The target is an OmpA-like domain-containing protein from Pseudomonadota, possibly a single domain of it. The site is a helical surface, and the binder is a nanobody.

Target sequence: MNKLIQELRPVNIDAVQITGHTDRLGSPAYNAKLSQRRAEAVKIYLVQMGGIPTDKISATGVGAQQPVTMTSDCKGTHATRALITCLRADRRVEVEVMGSQQQP

Starting nanobody: QVQLVESGGGSVQAGGSLRLSCAASGVTSSILAMGWFRQAPGKQREFVAAINLLDEAIYYADSVKGRFTITRDNAKNTMYLQMDSLKPEDTAVYYCNALARLSSGPMRNYWGQGTQVTVSS

Folding the sequences together gives this model.
């Protein structure tokens, strides 16, 4: 997170979109809340450490609706240690920054 | 509404220590993060330290790492900044900050009035 703040300083920021994700293990309601909480924690970091105005940042949780792992690679429905490890990449927060390069 | 009141500022010789307090009141259950900022004369306000209450992460500005420690009371209404090994460049007005979301509204910044810290050589 500190590296992201330092790299954004020369950029004139128009908007930031934060999307939180979970793996498919757990209920949809649980995953929706968890993904939202993850996205909001990143928003708080960017506001306090990054100095980005709160009205320029949106934080949205989408639960397990947008996986990046393939079911053919991570098989099963039971939360075994192997499956939890396989699904690690789905447990992520994505940050998209819309801005322009500031002139020195 | 959230109200923040700082205390503990003062004058100290270089190498000394001070402890700042920030008491929060009002709708304190709505607070998502708390932190400290400072502003020296003629300079922009800068980040010092913060606690993110959603993930319990603590962050420090590089200029204060290893010298300052932020903590929070278990009752979660008071935050502290222990400032050790103080330097003249730490001289500033220190502000307490909170990020809060009241009800379903937007996340808002709340600021205290500030407390002066002066470090003489």
């Amino acid at each position: 997170m500190n590296k992201l703040i330092q790299e954004l300083r020369p950029v004139n920021i128009d908007a930031v979109q934060i999307t939180g994700h979970t793996d498919r293990l757990g209920s949809p309601a649980y995953n929706a809340k968890l993904s939202q909480r993850r996205a909001e924690a990143v928003k708080i970091y960017l506001v306090q450490m990054g100095g980005i105005p709160t009205d320029k940042i949106s934080a949205t949780g989408v639960g397990a609706q947008q996986p990046v792992t393939m079911t053919s690679d991570c098989k099963g429905t039971h939360a075994t240690r192997a499956l939890i490890t396989c699904l690690r990449a789905d447990r992520r927060v994505e940050v998209e920054v819309m801005g322009s390069q500031q002139q020195p | 509404q959230v109200q923040l009141v700082e205390s503990g500022g003062g004058s100290v010789q270089a190498g000394g220590s001070l402890r700042l307090s920030c008491a929060a009141s009002g709708v304190t259950s709505s607070i998502l993060a708390m932190g400290w900022f400072r502003q020296a004369p003629g300079k922009q306000r800068e980040f010092v330290a913060a606690i993110n209450l959603l993930d319990e992460a603590i962050y420090y500005a590089d200029s204060v790492k290893g010298r300052f420690t932020i903590t929070r009371d278990n009752a979660k209404n008071t935050m502290y900044l222990q400032m050790d090994s103080l330097k003249p460049e730490d001289t500033a007005v220190y502000y307490c900050n909170a990020l809060a979301r009241l009800s379903s509204g937007p996340m808002r910044n709340y600021w205290g009035q500030g407390t002066q810290v002066t470090v003489s050589s």

Numbering is sequential along each chain, not by an antibody scheme. The site centres on target Ile44, with nonpolar Ala41, Tyr45, Val47 and Met49, polar Gln48 and Thr54, and charged Arg37, Glu40 and Lys43 nearby. All structures and binding outcomes are computational predictions, not measurements. Each round mutates the best design so far, the parent, and is compared with it.

In round 1, the binder is changed by Ala33→Leu/Asn52→Asp/Leu54→Ala, and a large impairment of binding is predicted. No reliable pose emerges. In the parent's CDR2, Asn52 hydrogen-bonds to the backbone of target Ala41, and Leu54 covers target Glu40, Ala41 and Ile44. Aspartate lacks the amide donor and alanine offers little nonpolar surface, so either could contribute.

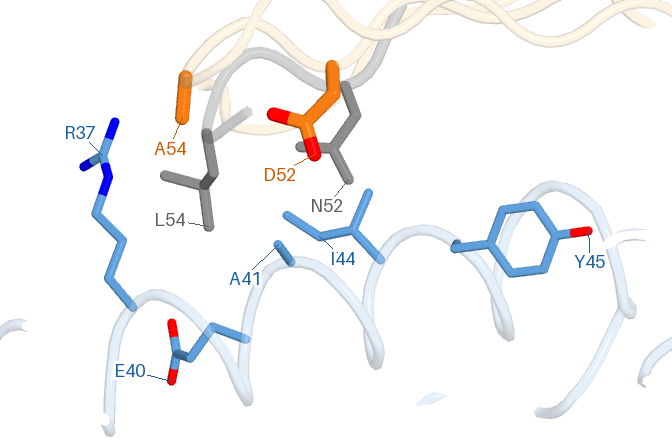
Leu54→Ala and Asn52→Asp overlaid on the parent pose near target Glu40, Ala41 and Ile44, with old side chains gray, new ones orange and target residues blue. These views use one predicted model apiece and draw its polar contacts as dashes; only those that persist from model to model count as bonds in the text.

In round 2, one would expect Ala50→Ser/Leu54→Tyr/Leu99→Phe to bind far more weakly than the parent. The variant cannot be placed with confidence. Parent Leu99, in CDR3, nestles against target Ile44, Val47 and Gln48, and rigid rings may fit poorly where the two leucines lie.

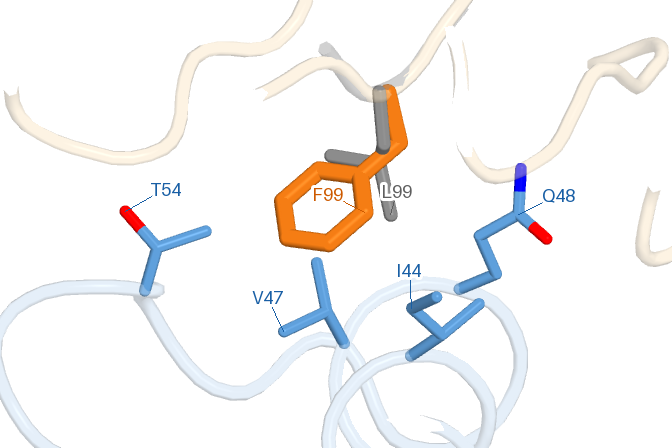
Leu99→Phe overlaid on the parent pose beside target Ile44, Val47 and Gln48.

Round 3 tests Ala33→Leu/Asn97→Tyr/Leu99→Phe, computed to be highly unfavorable for binding. Binder Ala33 (CDR1) and Asn97 (CDR3) only graze target Gln48 in the parent. All three side chains grow near that residue, so crowding is plausible, though no dependable pose confirms it.

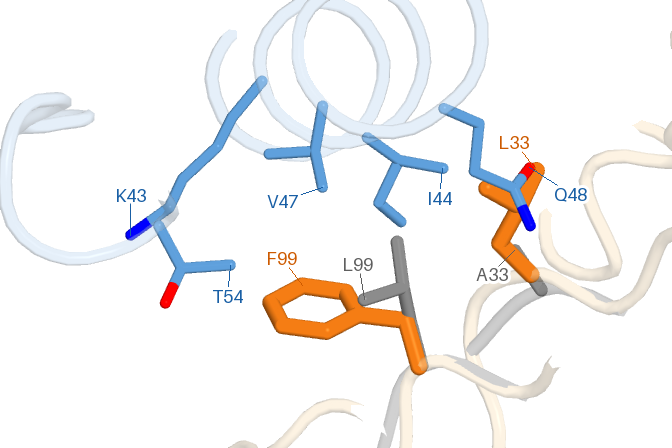
Leu99→Phe and Ala33→Leu overlaid on the parent pose near target Ile44, Val47 and Gln48.

Introduced in round 4, Asn52→Gly/Leu99→Ile gives a severely compromised predicted affinity. The binding mode becomes uncertain. Glycine removes the amide that reaches target Ala41 and may loosen CDR2, while isoleucine keeps leucine's size but branches closer to the backbone.

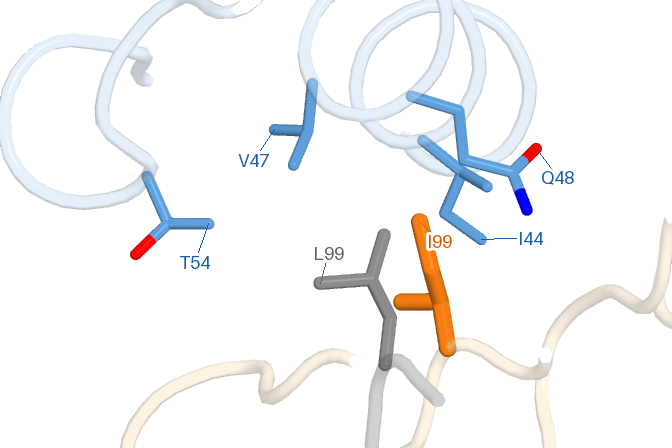
Leu99→Ile beside target Ile44, Val47 and Gln48.

Once Leu32→Met/Met34→Asn/Asn52→Met is made in round 5, the modelled interaction is badly undermined. No trustworthy arrangement is found. Methionines replace two binder residues that touch target Ile44, and Met52 cannot supply the amide hydrogen bond. Position 34 usually faces a nanobody's core, where asparagine could be destabilizing.

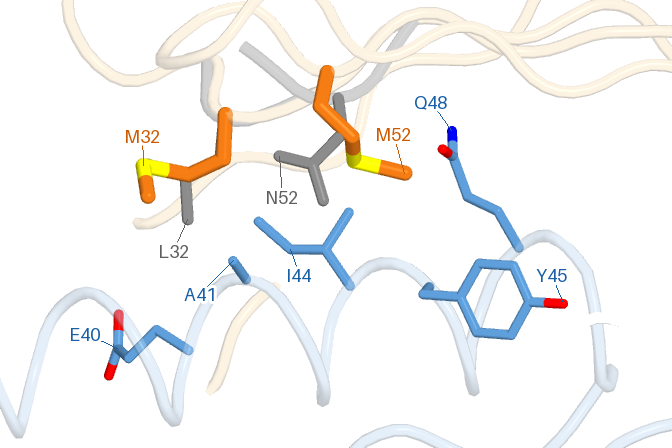
Asn52→Met and Leu32→Met overlaid on the parent pose near target Ala41 and Ile44.

Round 6 evaluates Asn52→His/Leu54→Phe/Arg101→Lys, which is predicted to hurt binding greatly. Parent Arg101 forms a salt bridge with target Glu40, and lysine keeps the charge with less reach. The two new rings may also sit badly against the helix, but without a credible pose the cause remains open.

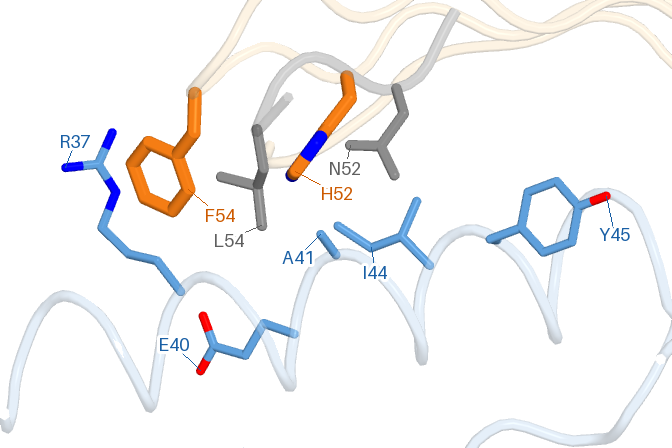
Asn52→His and Leu54→Phe near target Glu40, Ala41 and Ile44.

In round 7, the binder is changed by Pro106→Ala/Met107→Trp, and enhanced binding is predicted. In CDR3, Met107 lies against target Lys43 and Ile44 and makes a backbone hydrogen bond to Thr54. Tryptophan keeps these contacts and also rests on Glu40 and Thr54, suggesting that its broad ring covers the patch more fully.

Position 106 has no consistent contact before or after, although removing proline could reshape the loop. Binder Arg101 no longer sits near the like charge of target Lys43, while Leu54 and Leu99 lose contact with target Ala41 and Gln48, respectively. Both mutations are carried forward.

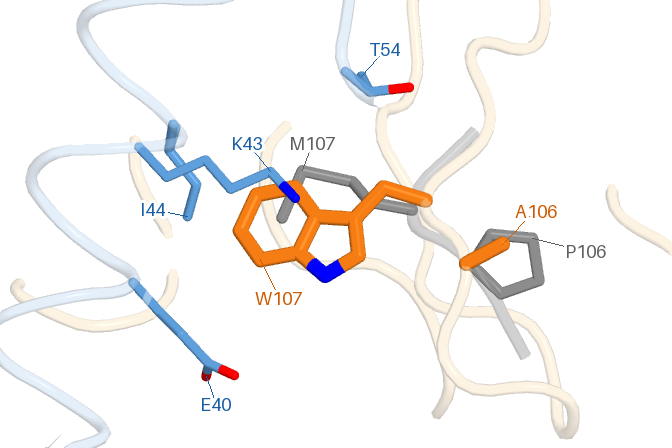
Met107→Trp and Pro106→Ala with target Glu40, Lys43, Ile44 and Thr54.

In round 8, Leu32→Thr/Ala33→Thr is expected to bind much more weakly than the new parent. Its placement is unresolved. Threonine shortens the side chain that meets target Ile44 at position 32 and adds bulk at 33, bringing two hydroxyls to a nonpolar spot.

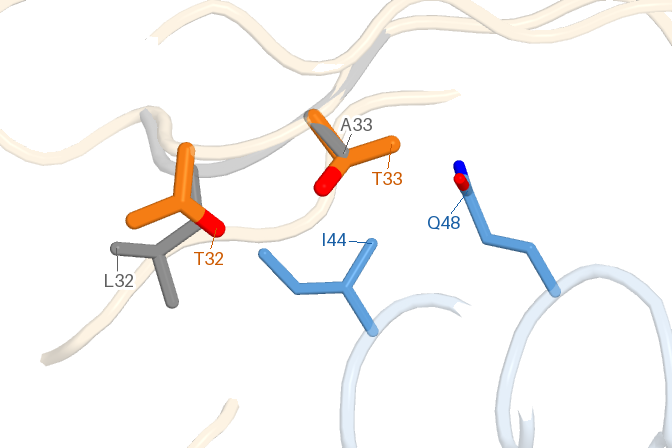
Ala33→Thr and Leu32→Thr overlaid on the parent pose near target Ile44 and Gln48.

Round 9 tests Ala33→Lys/Leu99→Tyr, with a strongly unfavorable computed effect. No convincing complex forms in the model. A charge near target Ile44 could be costly to bury, and tyrosine may not reproduce leucine's fit against Ile44 and Val47.

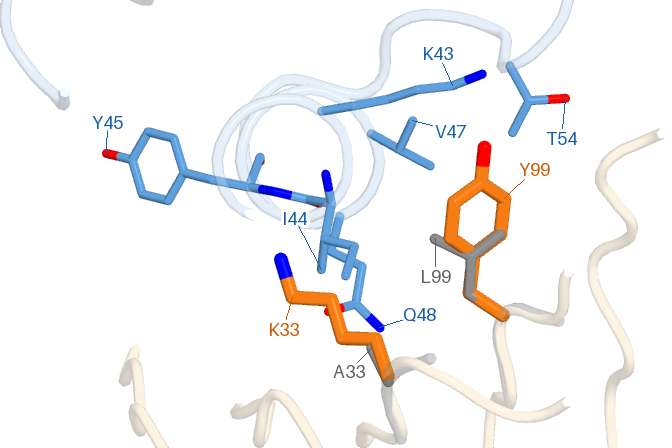
Leu99→Tyr and Ala33→Lys overlaid on the parent pose near target Ile44, Val47 and Gln48.

Introduced in round 10, Ala33→Trp/Asn52→Val/Trp107→Glu sharply lowers the predicted affinity. Trp33 presses against target Ile44, Gln48 and Met49, but Val52 lacks the hydrogen bond to Ala41, and Glu107 merely brushes Lys43 and Thr54. Binder Leu99 trades target Val47 for Gln48, Asn109 gains a hydrogen bond to Gln48, and Tyr59 leaves Met49. The new contacts apparently fail to offset the losses.

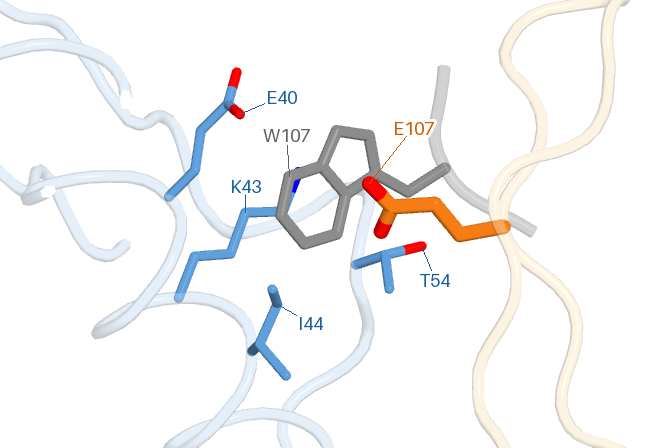
Trp107→Glu with target Glu40, Lys43, Ile44 and Thr54.

Once Leu32→Gly/Asp55→Glu is made in round 11, the predicted interaction is greatly weakened. The pose is indeterminate. Glycine removes the side chain lying on target Ile44, which seems a larger disturbance than lengthening Asp55, a residue that only skims target Ala41.

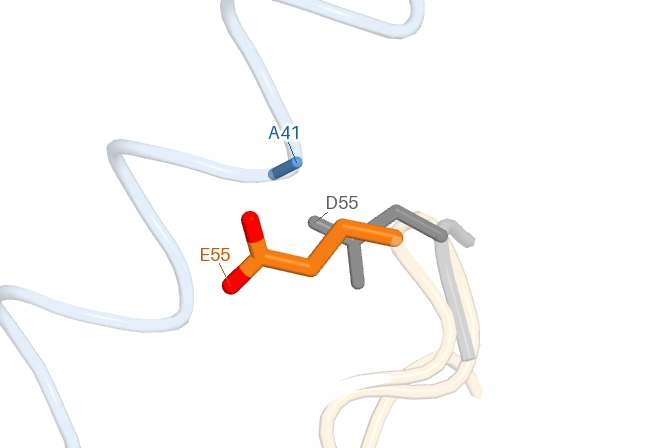
Asp55→Glu beside target Ala41.

Round 12 evaluates Ala106→Gly/Trp107→Met, which hurts modelled binding severely. Methionine keeps contact with target Glu40, Lys43 and Ile44 and the backbone hydrogen bond to Thr54, but no longer rests against Thr54. Binder Leu54 regains target Ala41. These modest shifts hardly explain so large a drop, and extra loop flexibility from Gly106 may contribute.

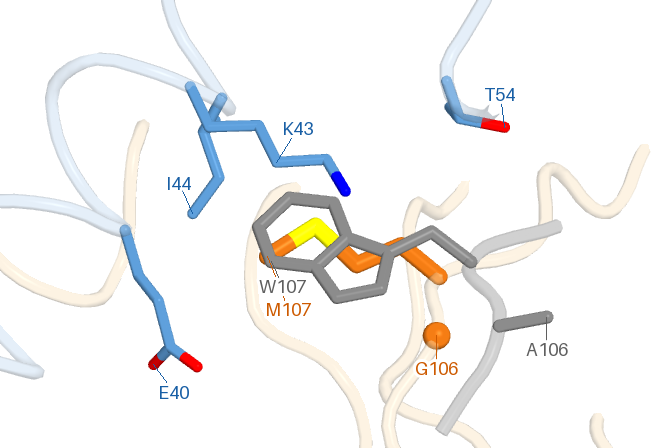
Trp107→Met and Ala106→Gly with target Glu40, Lys43, Ile44 and Thr54.

In round 13, the binder is changed by Asn52→Phe/Asp55→Met/Trp107→Ala, and a major impairment is predicted. No clear docking is obtained. The variant gives up both the amide that bonds to target Ala41 and the ring spanning Glu40 to Thr54, probably weakening two anchors at once.

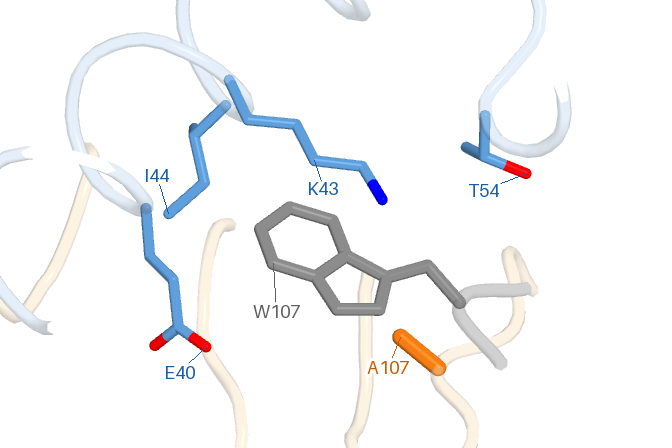
Trp107→Ala overlaid on the parent pose near target Glu40, Lys43, Ile44 and Thr54.

In round 14, one would expect Met34→Leu/Ala57→Gly/Tyr59→Phe to bind more tightly than the parent. In CDR2, Tyr59 lies against target Tyr45 and Met49, and phenylalanine keeps both and adds Gln48. Dropping the hydroxyl may suit this largely nonpolar patch.

Leu34 and Gly57 make no lasting target contact but could adjust the loops, so credit cannot be assigned to one mutation. Binder Leu54 gains side-by-side contact with target Arg37 and Ala41, and Leu99 regains Gln48. All three mutations are carried forward.

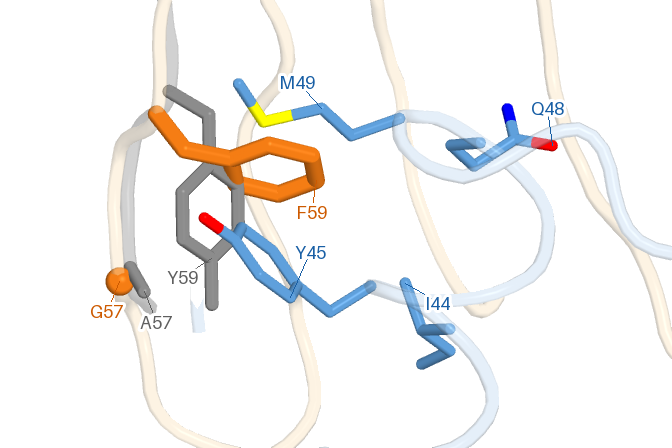
Tyr59→Phe and Ala57→Gly with target Tyr45, Gln48 and Met49.

Round 15 tests Asn52→Gly/Asn109→Ile, computed to be very unfavorable for binding. In this parent, the two asparagines hydrogen-bond to target Ala41 and Gln48, respectively. Neither replacement offers a side-chain hydrogen bond, which may be why no reliable pose appears.

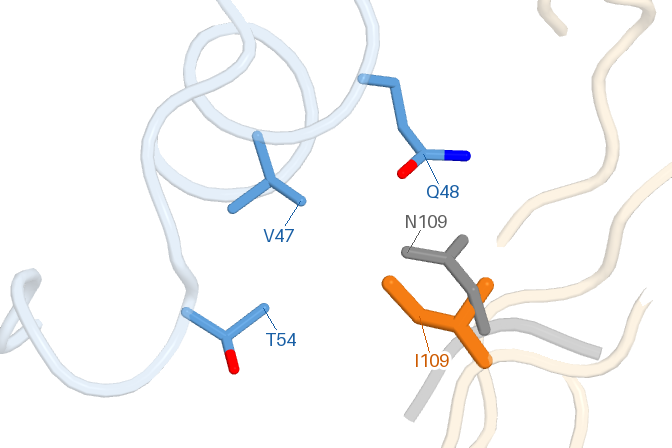
Asn109→Ile overlaid on the parent pose near target Val47, Gln48 and Thr54.

Introduced in round 16, Asn52→Arg/Leu54→Ile/Asn97→Arg leaves the predicted affinity heavily compromised. The complex is poorly defined. Parent Asn97 now hydrogen-bonds to target Gln48, and arginine is probably too long to mimic either asparagine. Isoleucine also alters the shape presented to target Arg37, Glu40, Ala41 and Ile44.

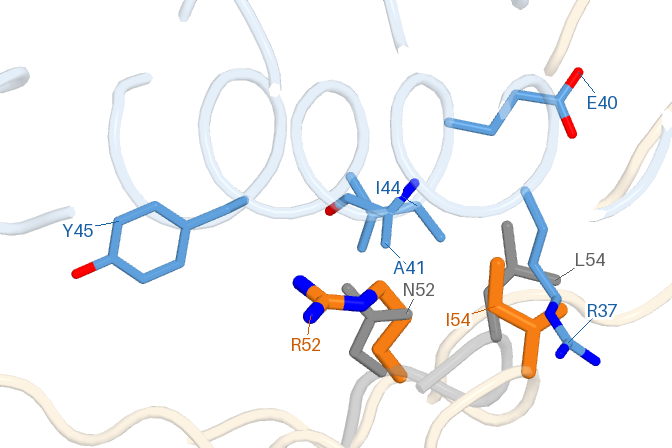
Asn52→Arg and Leu54→Ile overlaid on the parent pose near target Arg37, Glu40, Ala41 and Ile44.

Once Leu32→Ile/Phe59→Leu/Leu99→Phe is made in round 17, the modelled interaction is deeply undermined. Its geometry cannot be established. All three binder positions stay hydrophobic, which suggests that shape also matters along target Ile44, Tyr45, Val47 and Met49.

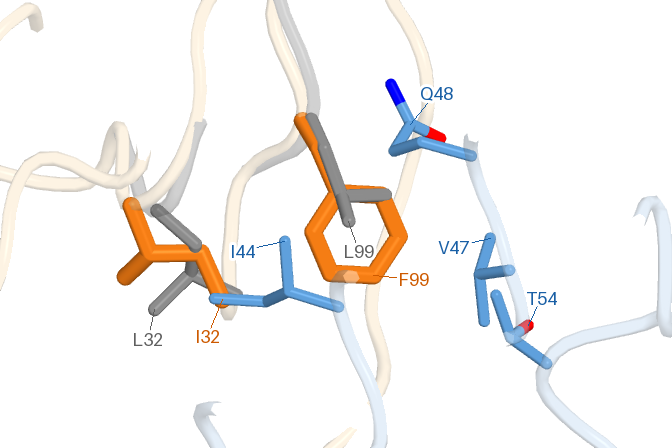
Leu99→Phe and Leu32→Ile overlaid on the parent pose near target Ile44, Val47 and Gln48.

The best design overall comes from round 14 and carries Met34→Leu/Ala57→Gly/Tyr59→Phe/Pro106→Ala/Met107→Trp. It is predicted to bind far better than the starting nanobody, with moderate confidence in its interface.

Final nanobody: QVQLVESGGGSVQAGGSLRLSCAASGVTSSILALGWFRQAPGKQREFVAAINLLDEGIFYADSVKGRFTITRDNAKNTMYLQMDSLKPEDTAVYYCNALARLSSGAWRNYWGQGTQVTVSS

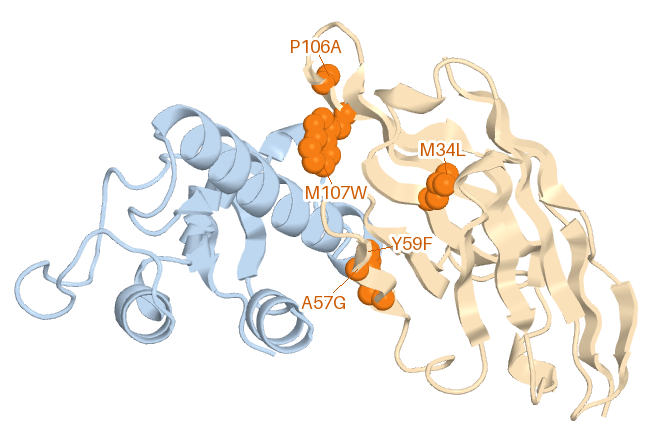
The final complex, with the target pale blue, the binder pale orange and side chains that differ from the start as orange spheres.

The predictions favor a binder that surrounds target Ile44 with leucines at 32, 54 and 99 and a broad tryptophan at 107, which extends to target Glu40, Lys43 and Thr54. They favor phenylalanines at binder positions 47 and 59 against target Gln48 and Met49. The preferred polar contacts are binder Asn52 to the backbone of target Ala41, Asn97 and Asn109 to Gln48, and Arg101 to Glu40.

The predictions argue against replacing binder Asn52, enlarging Ala33, shrinking Trp107, or exchanging the three leucines, even for other hydrophobic residues. Because every round combines mutations, these preferences are inferred from groups of changes and are not established for any single position.